Scientist: The target is an ArsC family transcriptional regulator from Gammaproteobacteria: MKMYGIPNCDTVRKARKFLESHDIDYEFHDFKKQGLDIDTIQTWLNKQPLDTLVNKRSTSWKQLSDEQKAALTSGSDLSVLTEMPTLIKRPVLEINASLLIGFSQAEYEELLN

The starting binder is a nanobody: QVQLVESGGGLVQAGGSLRLSCAASRRGVKLYQMAWFRQAPGKEREFVAKINFIARKTTYGDSVKGRFTISRDNAEYLVYLQMDSLKPEDTAVYYCAARDEVGDLRYLRNVAYWGQGTQVTVSS

The two are predicted to dock like this:
Amino acid sequence: MKMYGIPNCDTVRKARKFLESHDIDYEFHDFKKQGLDIDTIQTWLNKQPLDTLVNKRSTSWKQLSDEQKAALTSGSDLSVLTEMPTLIKRPVLEINASLLIGFSQAEYEELLN
Amino acid sequence: QVQLVESGGGLVQAGGSLRLSCAASRRGVKLYQMAWFRQAPGKEREFVAKINFIARKTTYGDSVKGRFTISRDNAEYLVYLQMDSLKPEDTAVYYCAARDEVGDLRYLRNVAYWGQGTQVTVSS
Repeated sequence: MKMYGIPNCDTVRKARKFLESHDIDYEFHDFKKQGLDIDTIQTWLNKQPLDTLVNKRSTSWKQLSDEQKAALTSGSDLSVLTEMPTLIKRPVLEINASLLIGFSQAEYEELLN
Repeated sequence: QVQLVESGGGLVQAGGSLRLSCAASRRGVKLYQMAWFRQAPGKEREFVAKINFIARKTTYGDSVKGRFTISRDNAEYLVYLQMDSLKPEDTAVYYCAARDEVGDLRYLRNVAYWGQGTQVTVSS
């Protein structure tokens, strides 16, 4: 199980606290310190649509050019996601073949069933 | 690319015990849950017990709670079903089941992988 995010983010802290309080083992990937490769992003997009992965309400999204937005939407160029990882909703939790995006108490509680 | 192999089935008298085993052969696939189901002649396949590897939790069907125990080997996807205080109504083919995605393995629709089954017969 691998969680990707930024440690100081509220949703990331809540998600980590949930897993740790239930004694669930996971690896944490700080994508500001460790980066994020395009192959990992492609793997996520095989499971979840771009609109689920990207925070279009963020300041980072509003700073993108129309060309960058069009390239992301079409899937022709995803490189900006590696350059500006704050575009990505946090956390991203890889659980075997499943992918959870963001933090929801109810969604995380389903892991325990 | 997951194969499940059950063993340990057989004939036992009522009140007796049996231990079933299920070994998962997997190639890079991590399992989320494993379970036992059973099917008596003329009946639908029913949930018996499951283990959630992420939460480290066990769940039992009402008809077997207190009599059956599901457990795992610490290092492997090798799962056991200890069946105590066996009754004739426990007679069935017992199937190992597994799932690699998040989802509740109590439900037949959520099973991703099945074993071939092992017969358990409880005589009176």

Where do they meet?

Colleague: The nanobody's three binding loops, the CDRs, cover target M1, D23 to D25, I95 to S98, and the chain's end, E110 to N113. Numbering is sequential along each chain, with no antibody scheme. All structures and changes in binding here are predictions, not measurements.

Scientist: The starting design is our first baseline. What does K30W/N52D/I54V/R56T do to it?

Colleague: On the target, K30 touches N96, N52 hydrogen-bonds to the L111 and N113 backbone, I54 rests against M1 and I95, and R56 engages D23 and D25. Predicted affinity falls sharply. The variant cannot be placed reliably, and this step alone cannot single out a mutation.

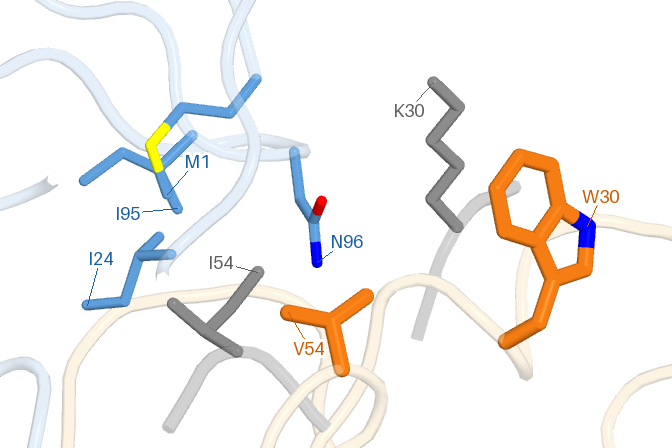
I54V and K30W, laid onto the earlier pose near target M1, I24, I95 and N96, with old side chains gray, new ones orange and target residues blue. These views use one predicted model apiece and draw its polar contacts as dashes; the discussion ignores those that don't recur across predictions.

Scientist: What about L31D in CDR1, where the leucine only grazes target N96?

Colleague: Predicted binding is weaker. Aspartate also just grazes N96, but binder K30, Y32 and Q33 lose hydrogen bonds, while D100 and V102 gain contacts. A charge here may shift the loop.

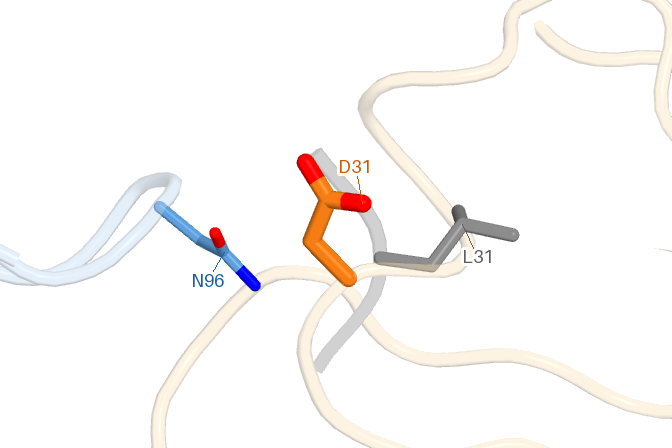
L31D beside target N96.

Scientist: And N52D alone, changing the CDR2 amide that bonds to the backbone of target L111 and N113?

Colleague: It is predicted to destabilize the complex severely, and no dependable pose emerges. Asparagine can donate hydrogen bonds to backbone oxygens, whereas aspartate cannot, and its charge is probably unwelcome near the target's terminal carboxylate. This mutation could be enough to explain the first step.

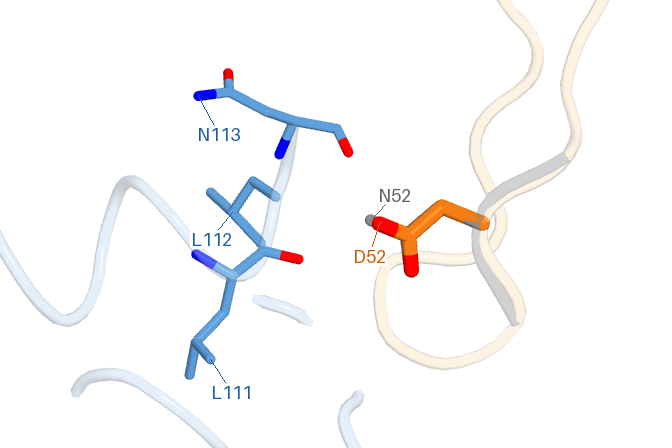
N52D, laid onto the earlier pose beside target L111, L112 and N113.

Scientist: How does Y32N/V102I fare?

Colleague: Y32 in CDR1 bonds to the backbone of target E110 and L111. V102 in CDR3 lies against target I95, S98 and L111, with a backbone hydrogen bond to S98. Predicted affinity rises, and this becomes the baseline. N32 now bonds to target N96, while binder K30 loses its bond there. I102 keeps valine's contacts and adds target L100 and E110, so its extra carbon plausibly fills a largely nonpolar patch better. Either mutation, or both, could be responsible.

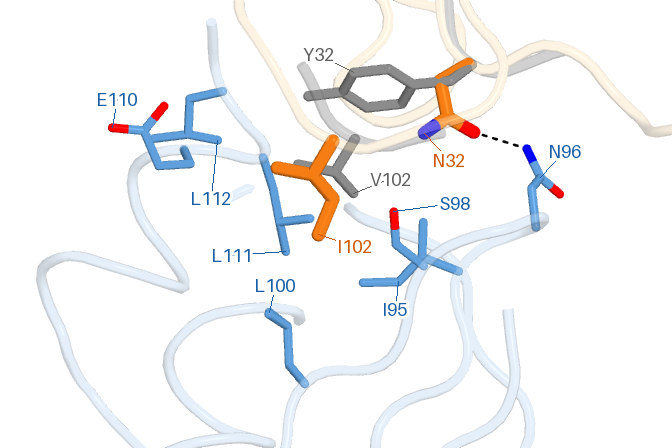
V102I and Y32N among target I95, N96, S98, L100, E110 and L111.

Scientist: From there, what happens with L31M/I54V/R56K/D100A?

Colleague: The backbones of L31 and D100 bond to target N96 and A97, respectively. I54 touches target M1 and I95, while R56 bonds to the target's D23 backbone and forms a salt bridge with D25. The set is predicted to be harmless but no gain, so the baseline stays. The backbone bonds survive, V54 trades target I95 for I24, and K56 adds a salt bridge with D23. The main interactions seem preserved, though opposing effects could be cancelling.

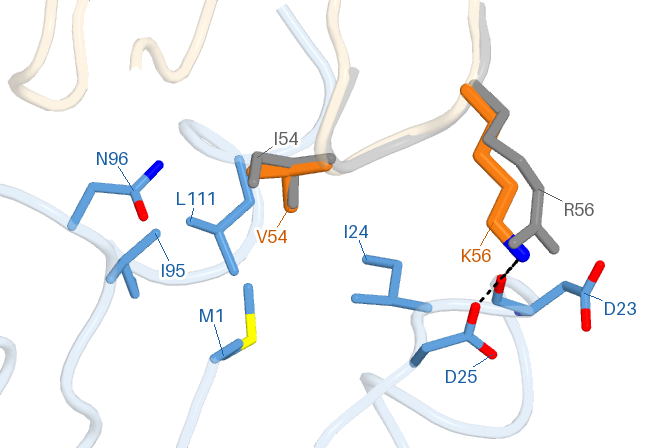
I54V and R56K near target M1, D23, I24, D25 and I95.

Scientist: In CDR2, A55 sits against target L112, and R56 faces D23 and D25. What of A55F/R56E?

Colleague: Predicted binding is much weaker, with no trustworthy placement of the nanobody. Glutamate would face acidic residues and phenylalanine may be too bulky, but this step cannot separate those explanations.

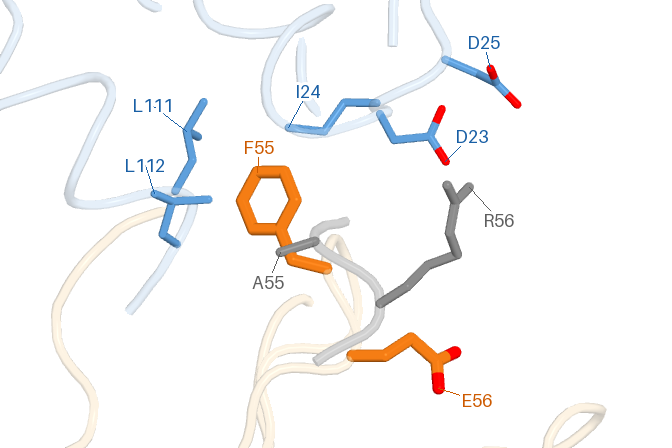
A55F and R56E with target D23, I24, D25, L111 and L112.

Scientist: Suppose the alanine against target L112 is changed on its own, as A55V?

Colleague: That is predicted to be harmful. Valine keeps L112 and reaches target I24, but binder I54 loses contact with target I95. The branched side chain may nudge its neighbor aside, so an added contact need not be a net gain.

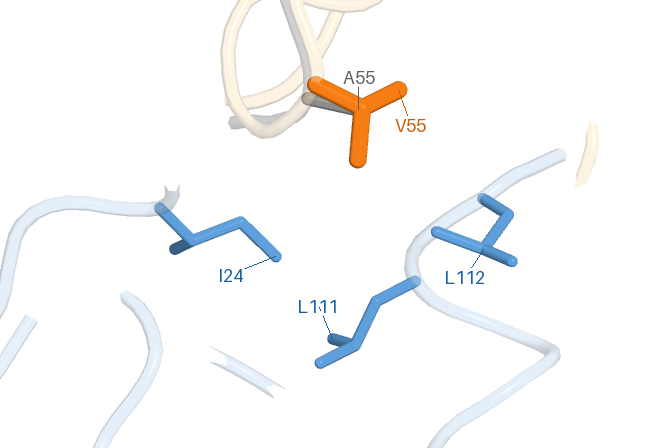
A55V beside target I24, L111 and L112.

Scientist: And R56I, at the position that bonds to target D23 and pairs with D25?

Colleague: Predicted affinity falls a long way. Isoleucine makes no lasting contact with the target, although binder I54 picks up target L111. Since lysine was tolerated in an earlier combination, this acidic patch appears to want a long, positively charged partner.

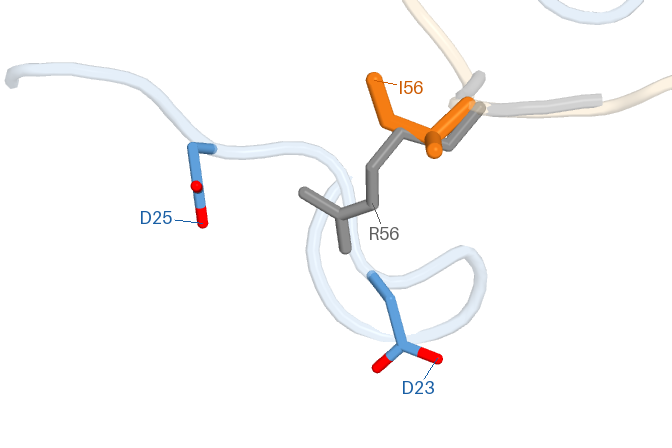
R56I near target D23 and D25.

Scientist: Binder N32 lies against target N96 and hydrogen-bonds to it. What does N32Q do?

Colleague: The mutation is predicted to destabilize the complex. Glutamine only brushes target I95 and N96, and binder L31 loses its backbone bond to N96, though N52 settles against target N113. The amide is the same, but an extra methylene probably puts it out of register.

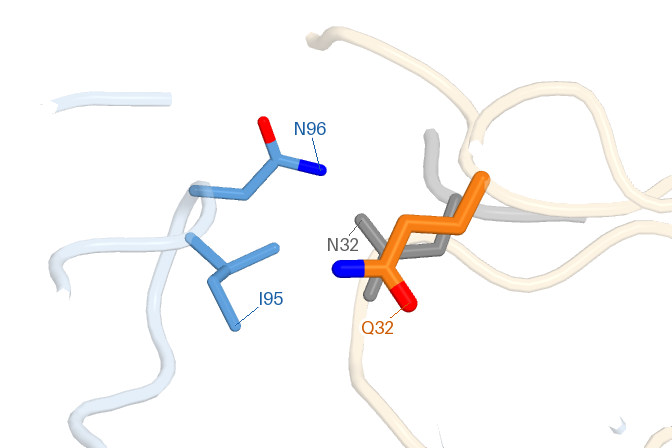
N32Q beside target I95 and N96.

Scientist: What about Q33G/N52G? Both original residues bond to the backbone of target N113, and N52 also to that of L111.

Colleague: The pair is predicted to be very harmful. Those bonds disappear, binder K50 loses its bond to N113, and R56 loses its bond and salt bridge to target D23 and D25. New packing by I54 and A55 does not compensate. Removing both amides, and perhaps loosening the backbone, seems to disturb the wider polar network.

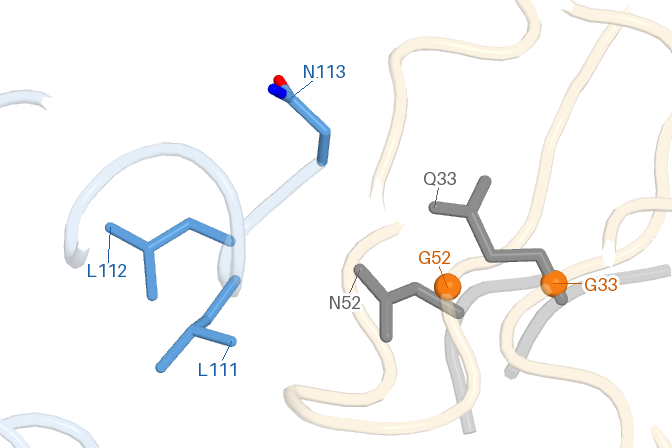
N52G and Q33G near target L111, L112 and N113.

Scientist: K30 in the baseline leans on target N96. How does K30G turn out?

Colleague: Predicted binding is stronger, so K30G joins Y32N/V102I in the baseline. Glycine hardly reaches N96, and the contacts do not explain the gain. Its backbone freedom might let CDR1 sit more comfortably.

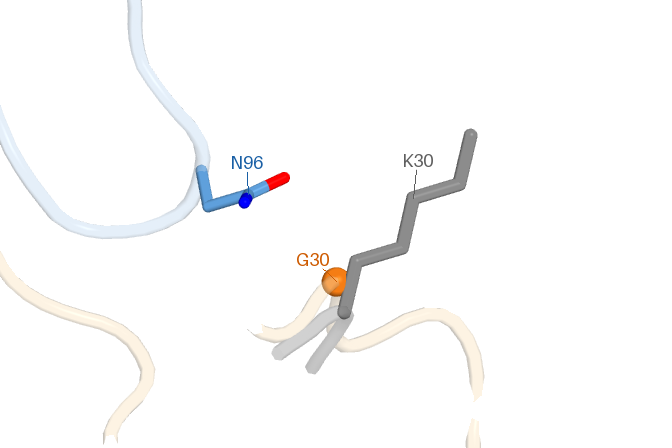
K30G beside target N96.

Scientist: And E101T in CDR3, where the glutamate rests on target A97?

Colleague: Predicted affinity is essentially unchanged, and the mutation is not kept. Threonine rests on A97 too, which suggests that this contact does not need a charge.

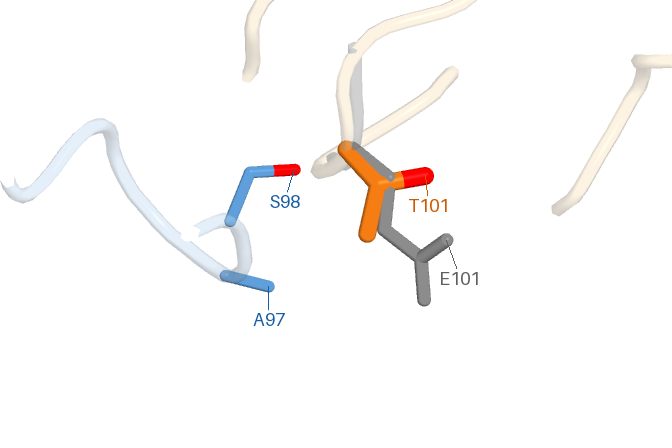
E101T beside target A97 and S98.

Scientist: What comes of G30K/D100E?

Colleague: G30 is only just in reach of target N96, while D100 touches target A97 and bonds to it backbone to backbone. Predicted affinity falls. Lysine leans on N96 again, and glutamate keeps aspartate's contacts. Undoing K30G may account for the loss, but the effect of D100E is not isolated.

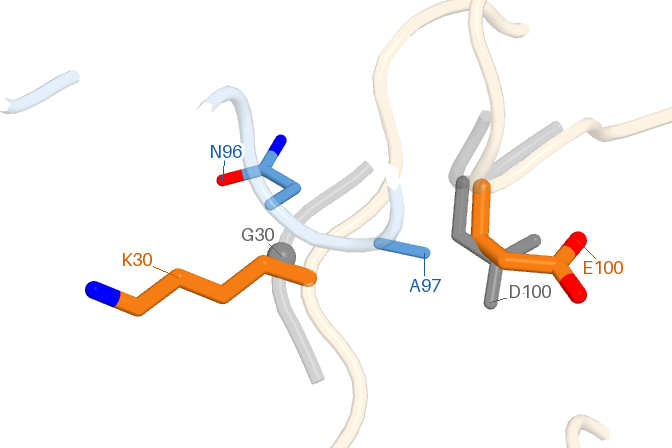
D100E and G30K near target N96 and A97.

Scientist: How about L31T/E101M/I102L/D104L?

Colleague: L31 bonds through its backbone to target N96, E101 touches target A97, I102 occupies the patch around target I95, L100 and L111, and D104 meets target N113. This step is predicted to destabilize the complex greatly. The pose is too uncertain to read contacts from. Leucine's different branching might fit position 102 poorly, but any of the four could contribute.

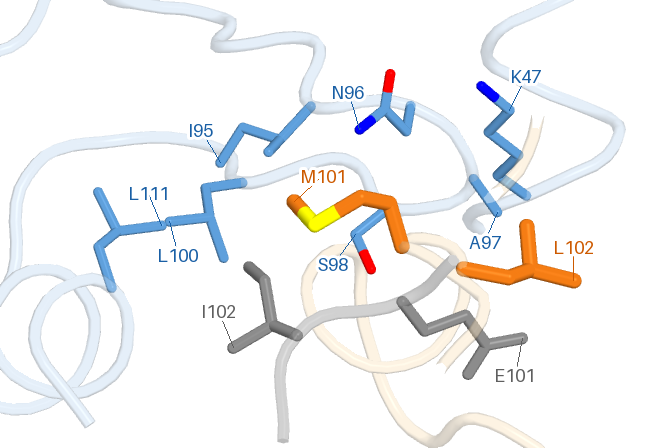
I102L and E101M, laid onto the earlier pose near target I95, A97, S98, L100 and L111.

Scientist: And L31I/I54L/E101S/I102Y?

Colleague: L31, E101 and I102 start with those same contacts, and I54 lies against target M1, I24 and I95. Predicted binding is far weaker. I31 has no stable contact, L54 retains only M1, and S101 merely skims target S98. Y102 loses target I95 and the backbone bond to S98, and binder D100 stops packing against target A97. Poor shape matching in several places seems likely, with no single mutation clearly responsible.

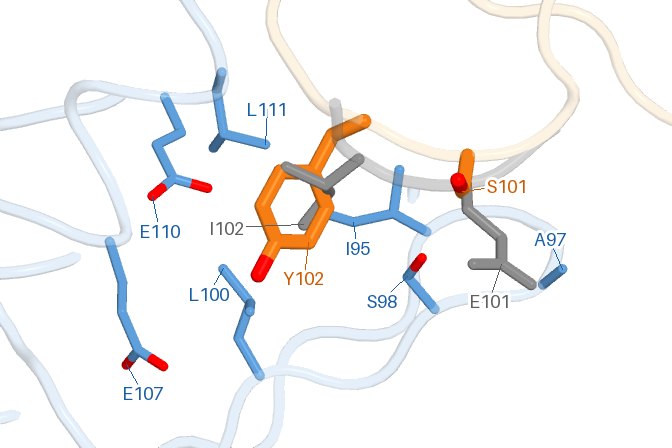
I102Y and E101S among target I95, A97, S98, L100, E110 and L111.

Scientist: What does V29E/R56K/D100N/E101T give?

Colleague: V29 has no consistent target contact, R56 engages target D23 and D25, and D100 and E101 both touch target A97. The combination is predicted to be helpful and becomes the baseline. E29 grazes A97, N100 keeps the backbone bond to it but not the packing, and T101 rests on it. K56 keeps arginine's interactions and adds a salt bridge with D23. That bridge may help, but it also appeared in a neutral step, and E101T alone made no clear difference, so the credit belongs to the set.

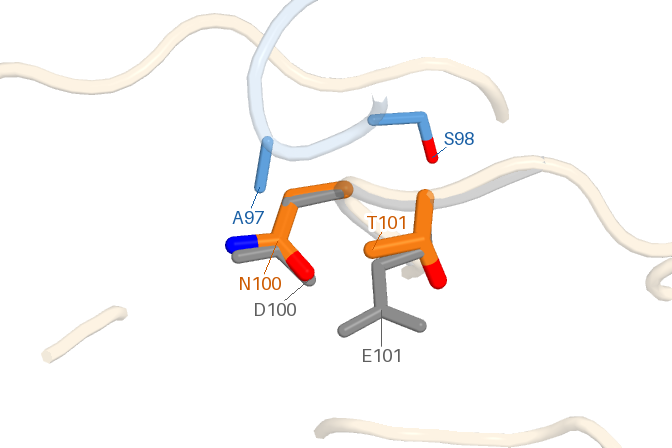
D100N and E101T beside target A97 and S98.

Scientist: Which design is best overall?

Colleague: That one, carrying V29E/K30G/Y32N/R56K/D100N/E101T/V102I. Its predicted binding is much stronger than the starting design's, and its interface is modelled with confidence. Its sequence is: QVQLVESGGGLVQAGGSLRLSCAASRRGEGLNQMAWFRQAPGKEREFVAKINFIAKKTTYGDSVKGRFTISRDNAEYLVYLQMDSLKPEDTAVYYCAARNTIGDLRYLRNVAYWGQGTQVTVSS

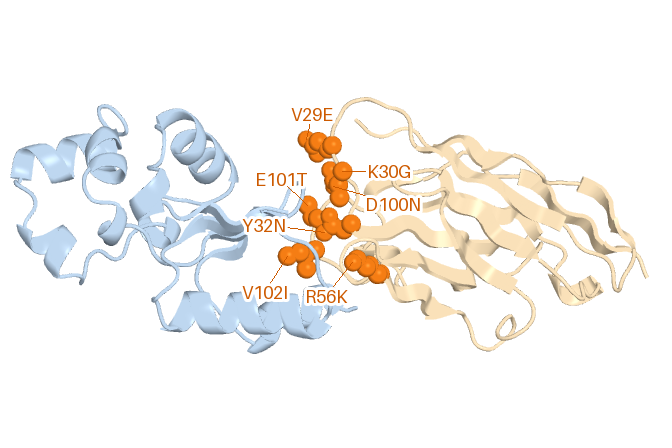
The whole final complex, with the target pale blue, the binder pale orange and side chains that differ from the start as orange spheres.

Scientist: So what does this target want from a binder?

Colleague: The predictions favor hydrogen-bond donors at binder Q33, K50 and N52, facing the backbone at the target's end, and lysine or arginine at 56, facing target D23 and D25. They favor compact nonpolar packing, with I54 against target M1, I24 and I95, and a small A55 against target L112. Isoleucine at 102, among target I95, L100 and L111, is favored together with asparagine at 32, which bonds to target N96. Glycine is preferred to lysine at 30. Binder positions 31 and 100 bond through their backbones and, like 101, accept some substitutions.

The predictions argue against aspartate at 31 or 52, more bulk at 55, losing the positive charge at 56, lengthening the amide at 32, and removing the side chains at 33 and 52 together. Leucine and tyrosine at 102 are suspect too, though they appear only alongside other mutations.